The target is a clostridial protein containing the N-terminal domain of the ATP synthase F1 delta/epsilon subunit. The site is a patch of beta strands and adjoining loops, with a mix of hydrophobic and charged residues.

Target sequence: MKSFALKILTPERTAFDGIVECLTVTDVNGLVTVLSGHAPMVSVLAPGPLMLLADGKKHIGQTSAGLLHVTREETAVIVDSFEWDAEPKE

The starting binder is a nanobody, numbered sequentially along its chain: QVQLQESGGGLVQAGGSLRLSCAASGSVSNIRIGGWYRQAPGKQREFVAISIGGRTEYAGSVKGRFTISRDNAKNTVYLQMNSLEPEDTAVYYCNVILGGQVYWGQGTQVTVSA

The two are predicted to dock like this:
Amino acid sequence: MKSFALKILTPERTAFDGIVECLTVTDVNGLVTVLSGHAPMVSVLAPGPLMLLADGKKHIGQTSAGLLHVTREETAVIVDSFEWDAEPKE
Amino acid sequence: QVQLQESGGGLVQAGGSLRLSCAASGSVSNIRIGGWYRQAPGKQREFVAISIGGRTEYAGSVKGRFTISRDNAKNTVYLQMNSLEPEDTAVYYCNVILGGQVYWGQGTQVTVSA
Repeated sequence: MKSFALKILTPERTAFDGIVECLTVTDVNGLVTVLSGHAPMVSVLAPGPLMLLADGKKHIGQTSAGLLHVTREETAVIVDSFEWDAEPKE
Repeated sequence: QVQLQESGGGLVQAGGSLRLSCAASGSVSNIRIGGWYRQAPGKQREFVAISIGGRTEYAGSVKGRFTISRDNAKNTVYLQMNSLEPEDTAVYYCNVILGGQVYWGQGTQVTVSA
């Protein structure tokens, strides 16, 4: 109930493939947060921060423009580029 | 600017096959991300297939029946649809992500009769 499957995909690699509790990404209209049970959708992403919560730990990265897929089975972030931040902001 | 043109839609009986094409024109470089989405009447647009780098992903409902491919020499993304079912009836949209921008086609109708 509290977690869901997430993939972060770029042309070069699968940057993330795992179970998360929360995903926040930058949509063209602002920040979008996905939790377990979120209704299916396809959304257009703008360049910006991505945050996920996995096993209670916060991870932050930066995406290019791309797409967010939410399905009943999994959530996918599909972007031209993705980089993890070196460390969390204090 | 990039323009996308879908083709290959139409009416087909259940069990049949169709091949959709999506040709990109304009300021097109090497396409690395291309995909197909569909929207049935009264429903939200849903993911069908994506080709990203050398990998492909499919929605569970089409896996094993649909195959996405790219021909970068022709700047074209394809969707081979086999074993079509009435539930596959929708407008199919192609998408590419190129130069940090997301482009959509205008859609092609696929109708699968029982």

All structures and outcomes here are computed predictions, and real binding may differ. Each mutant is built on the best design so far, called the template.

Binder I52, in CDR2, rests on target L9, T10 and P11, while nearby R55 hydrogen-bonds to target T10, R13 and T14. In CDR3, I97 touches target G66, L67 and I78. Does combining I52N, R55K and I97V strengthen, weaken or preserve binding?

It weakens it, by this estimate. N52 and K55 only graze the target, and V97 shifts to target D80. Lost CDR2 packing and hydrogen bonds are plausible causes.

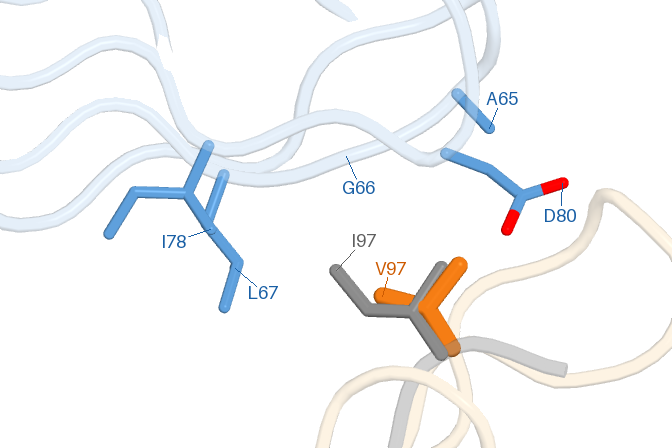
I97V near target G66, L67, I78 and D80, with the old side chain gray, the new one orange and target residues blue. In every panel, a dashed line is a polar contact in that particular model; the text goes by what most predictions agree on, which may be fewer bonds.

Binder G54 in CDR2 skims target P11, I97 lies on target G66, L67 and I78, and Q101 in CDR3 has no lasting contact. True or false: G54A, I97L and Q101T together loosen binding?

False; predicted binding is tighter, and this mutant becomes the template. L97 meets target A65 and D80, while binder I50 gains target H69 and binder I52 gains target I78. That packing may outweigh the loss of binder Y37's contact with target L67 and R55's bond to target T10, though no single change can take the credit.

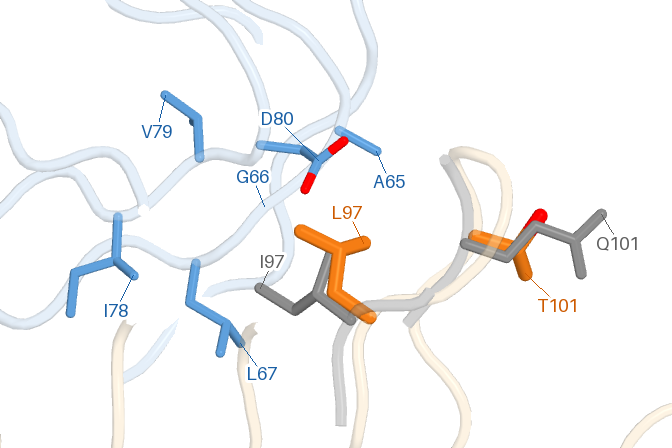
I97L and Q101T, with target A65, G66, L67, I78 and D80.

Binder I52 now covers target L9, T10, P11 and I78, and R55 touches target L9 and hydrogen-bonds to T14. If we swap in I52L and R55G, does the binder hold on any differently?

Yes, it is predicted to lose some hold. L52 keeps only target L9 and T10, and G55 makes no steady contact. Leucine's different branching, the missing arginine or both could be responsible.

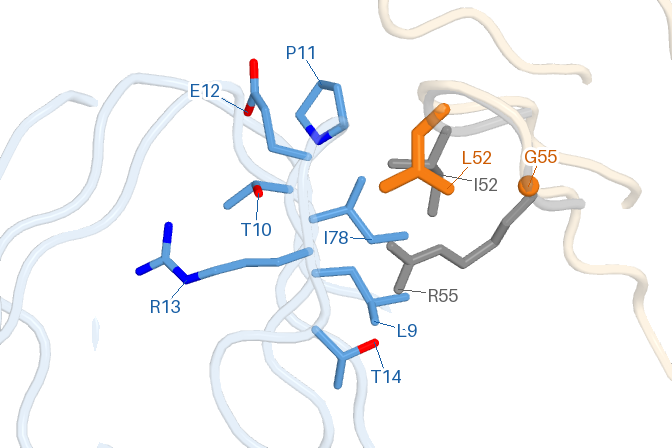
I52L and R55G beside target L9 through T14 and I78.

Binder I33 in CDR1 sits against target P11, I78 and V79, and I50 in CDR2 against target H69 and I78. What is the best estimate for I33K with I50M: stronger, weaker or unchanged binding?

Much weaker, by this estimate, with no reliable bound arrangement. Putting lysine's charge among hydrophobic residues is probably costly, although methionine may contribute.

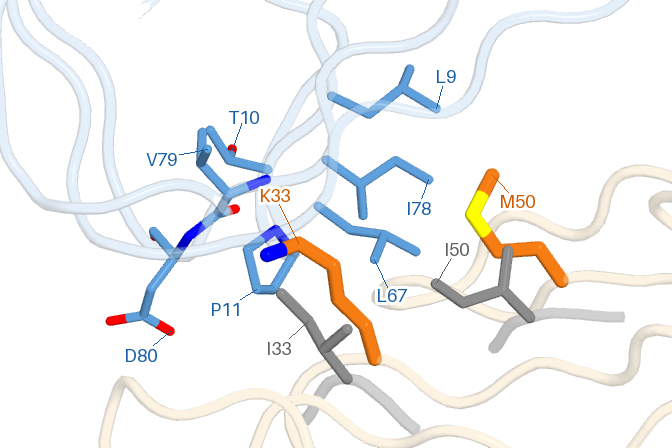
I33K and I50M, with target P11, L67, I78 and V79.

Binder R32 in CDR1 leans on target P11 and forms salt bridges with target E12 and D80. True or false: R32E binds less tightly than the template?

True, and the predicted loss is large. The binder can no longer be placed with confidence, likely because glutamate repels the acidic residues that arginine attracts.

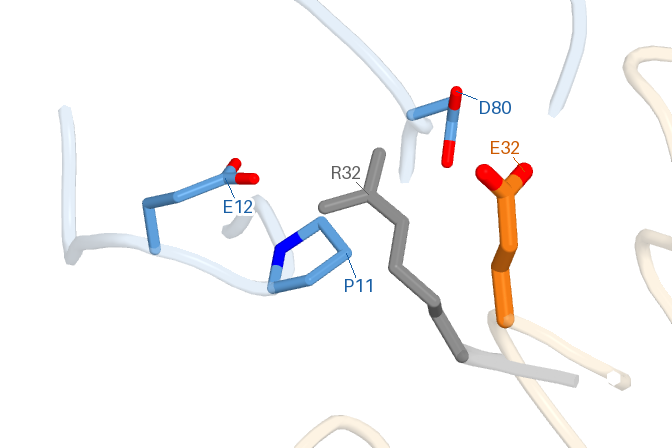
R32E laid onto the template's pose, near target P11, E12 and D80.

Binder G53 in CDR2 just brushes target P11. Does G53I alter the grip?

Yes, the modelled grip is far weaker. I53 packs against target P11, but neighboring binder I52 loses target T10. The loop may need glycine's small size or backbone freedom to seat itself.

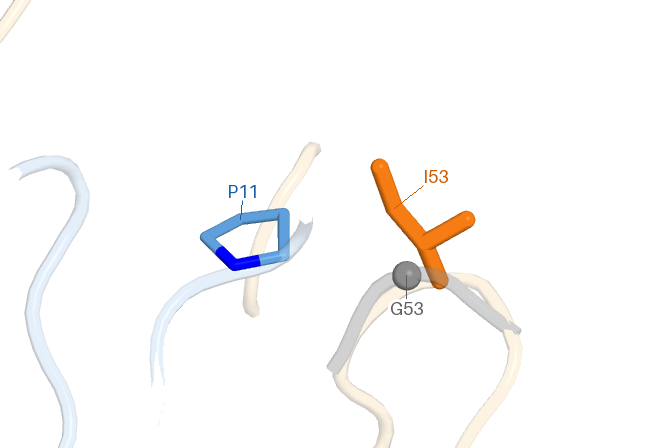
G53I beside target P11.

Binder N95, at the base of CDR3, scarcely reaches target L67. Does N95F strengthen, weaken or preserve binding?

It weakens predicted binding. F95 does settle on target L67, but binder I50 loses target H69, I52 loses target I78, and R55 trades its bond to target T14 for one to T10. The ring may be nudging CDR2 out of position.

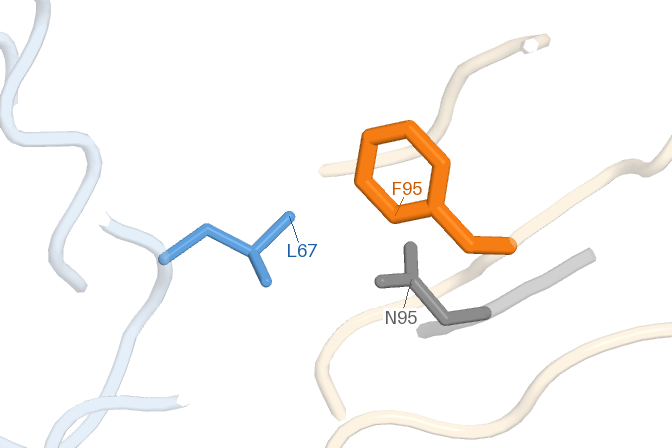
N95F beside target L67.

Binder R32 bridges target E12 and D80, I52 covers the patch around target P11, and L97 touches target A65 and D80. True or false: combining R32P, I52L and L97A loosens binding?

True; computed binding is far weaker, and no dependable complex emerges. Proline cannot form salt bridges and alanine offers little packing surface, so several losses probably add up.

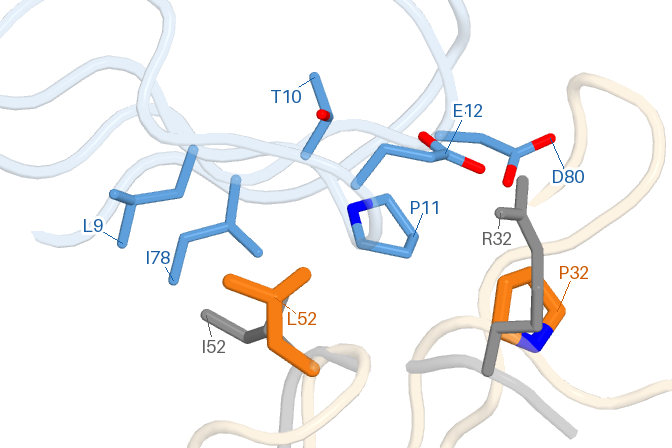
I52L and R32P, with target L9, P11, E12, I78 and D80.

Binder G99 in CDR3 has no regular partner on the target. If we swap in G99R, does the hold change?

Yes, the mutant is predicted to hold on better and becomes the template. R99 has no regular partner either, so its own contacts do not explain the gain. Elsewhere, binder I33 gains target D80, E57 gains target L9, and V102 moves from target G66 to L67, suggesting an indirect effect.

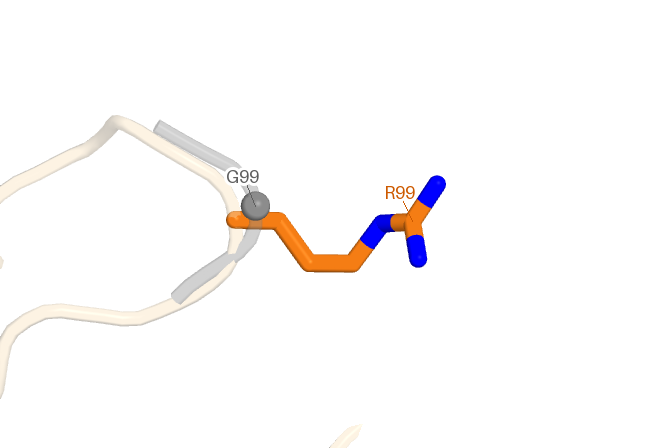
G99R, with no target residue close enough to draw.

Binder L97 lies against target A65 and D80. Should we expect stronger, weaker or similar binding from L97Y?

Weaker, by this estimate. Y97 keeps both partners and adds target G66, but binder I33 loses target D80 and V102 slips from target L67 back to G66. The larger ring seems to fit at its neighbors' expense.

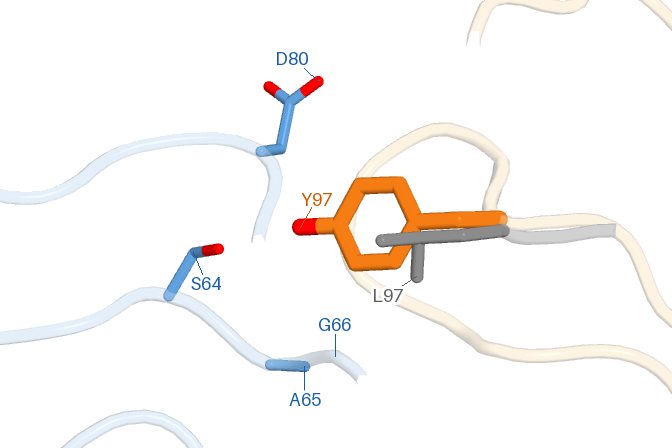
L97Y near target S64, A65, G66 and D80.

Binder I52 still spans target L9, T10, P11 and I78. True or false: I52E binds less tightly?

True, far less tightly in the prediction, which finds no convincing way to dock it. This mostly hydrophobic patch probably cannot repay the cost of stripping water from a carboxylate.

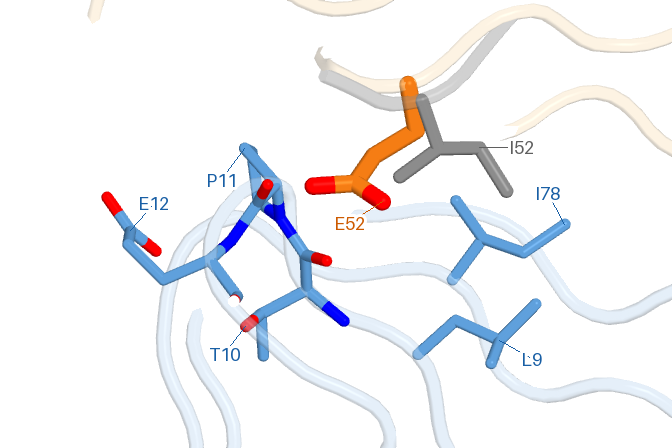
I52E laid onto the template's pose, near target L9, T10, P11, E12 and I78.

Binder I50 contacts target H69 and I78. Does I50M on its own change the hold?

Yes, the predicted hold loosens. M50 keeps target I78 but loses H69, suggesting that branched isoleucine fills this space better than a flexible, unbranched chain.

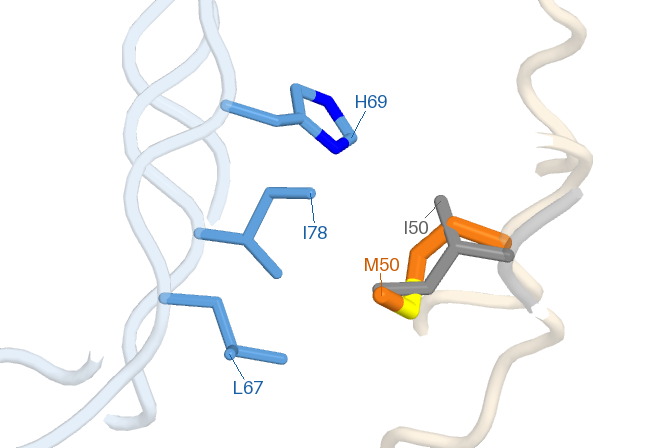
I50M near target L67, H69 and I78.

Binder R32 both touches target P11 and pairs with target E12 and D80. Does R32W strengthen, weaken or preserve binding?

It weakens it greatly, by this estimate. W32 still touches target P11, but the salt bridges are gone. Packing alone apparently cannot replace the positive charge.

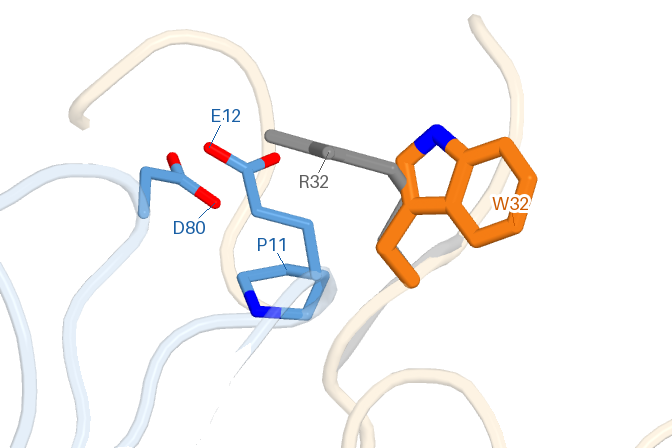
R32W near target P11, E12 and D80.

Binder G53 and A54 lightly touch target P11, and G100 in CDR3 skims target A65 and D80. True or false: G53E, A54R and G100T together weaken binding?

True, the mutant is expected to bind less tightly. E53 presses on target P11, R54 finds no steady partner, and T100 only grazes target A65. Binder I52 loses target T10, as with G53I, which makes crowding at 53 a suspect without isolating it.

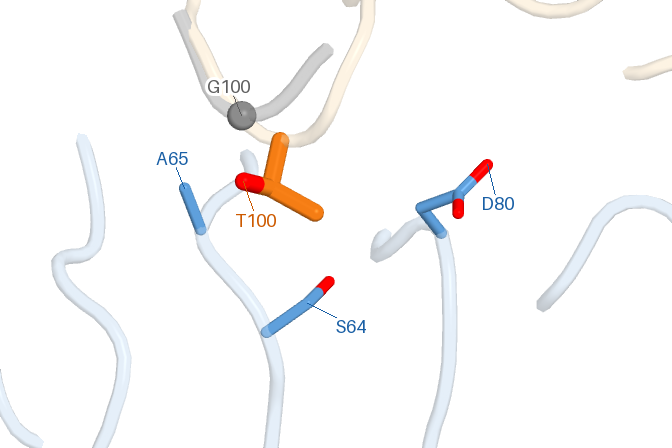
G100T near target S64, A65 and D80.

Binder I52 nestles among target L9, T10, P11 and I78. If we swap in I52W, is the grip any different?

Yes, the predicted grip falls sharply. W52 keeps all those partners and even hydrogen-bonds to the backbone of target T10, but binder E57 loses target L9 and a salt bridge with target K7. The bulky ring may disturb the surrounding fit.

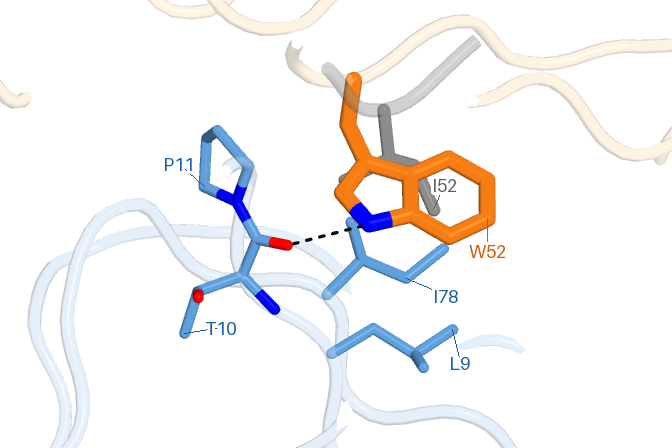
I52W near target L9, T10, P11 and I78.

Binder R32 pairs with target E12 and D80, R55 meets target L9 and T14, and L97 touches target A65 and D80. Do R32K, R55Q and L97Y together strengthen, weaken or preserve binding?

They weaken it greatly, by this estimate. K32 keeps target P11 and E12 but loses D80. Q55 hydrogen-bonds to target T10 and T14, and Y97 to the backbone of target A65. Those bonds apparently cannot offset a lost salt bridge and a tyrosine that already fares poorly alone.

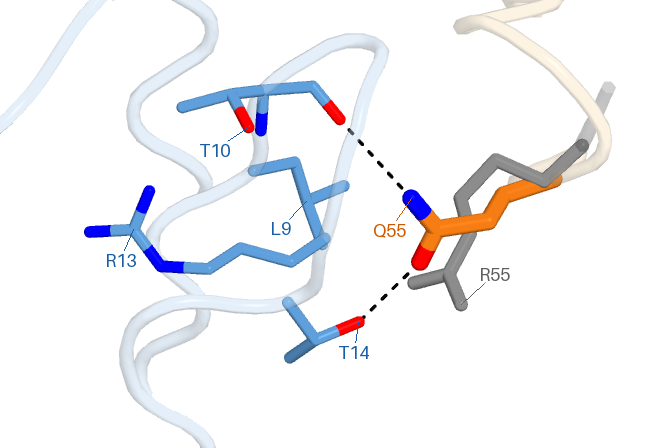
R55Q near target L9, T10, R13 and T14.

Neither binder G34 in CDR1 nor T56 in CDR2 keeps contact with the target. True or false: G34A with T56A binds less tightly?

False; predicted binding is tighter, and both changes are kept. Neither alanine steadily touches the target, so contacts leave the gain unexplained. A better-supported binder conformation is one possibility.

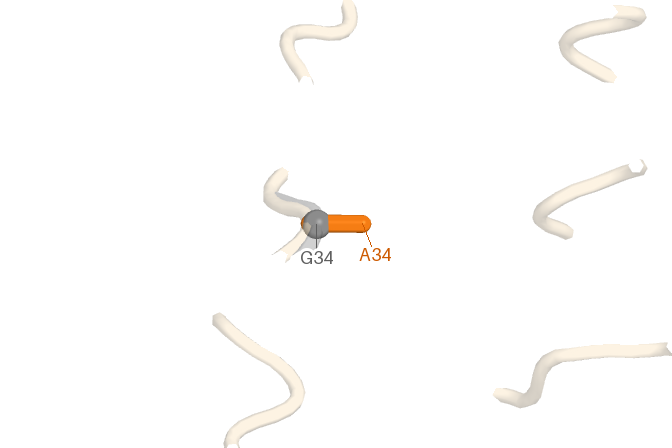
G34A, with no target residue close enough to draw.

That mutant is the best design overall, carrying G34A, G54A, T56A, I97L, G99R and Q101T. It is predicted to bind far better than the starting nanobody, with a confidently modelled interface.

Final sequence: QVQLQESGGGLVQAGGSLRLSCAASGSVSNIRIAGWYRQAPGKQREFVAISIGARAEYAGSVKGRFTISRDNAKNTVYLQMNSLEPEDTAVYYCNVLLRGTVYWGQGTQVTVSA

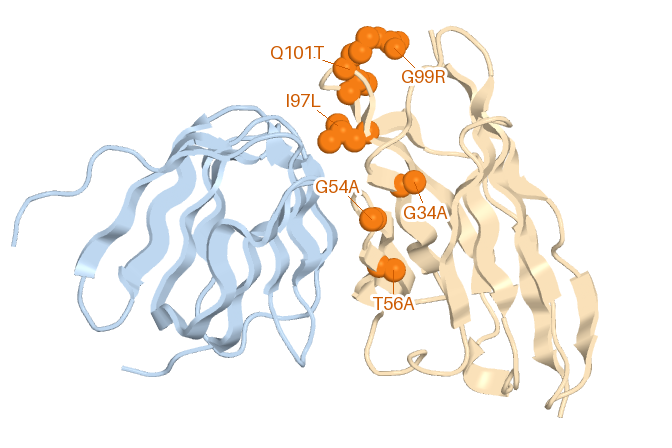
The final complex, with the target pale blue, the binder pale orange and side chains that differ from the start as orange spheres.

So what does this target want? The predictions favor arginine at binder position 32, reaching both target E12 and D80, and isoleucines at 33, 50 and 52, which share target I78 and its surroundings. Binder R55 supplies hydrogen bonds to target T10, R13 and T14, and E57 pairs with target K7. The framework aromatics Y37 and F47 meet target H69. In CDR3, aliphatic L97 covers target A65 and D80, and V102 covers target V44 and L67. Of these, Y37, F47, E57 and V102 are never varied, so alternatives there remain open.

The predictions disfavor replacing binder R32, putting charge into the isoleucine cluster, reshaping 50 or 52, and adding bulk at 53, 95 or 97, even when that creates contacts. They favor keeping this core and adjusting the loops around it, as with arginine at 99 and the pair of alanines at 34 and 56.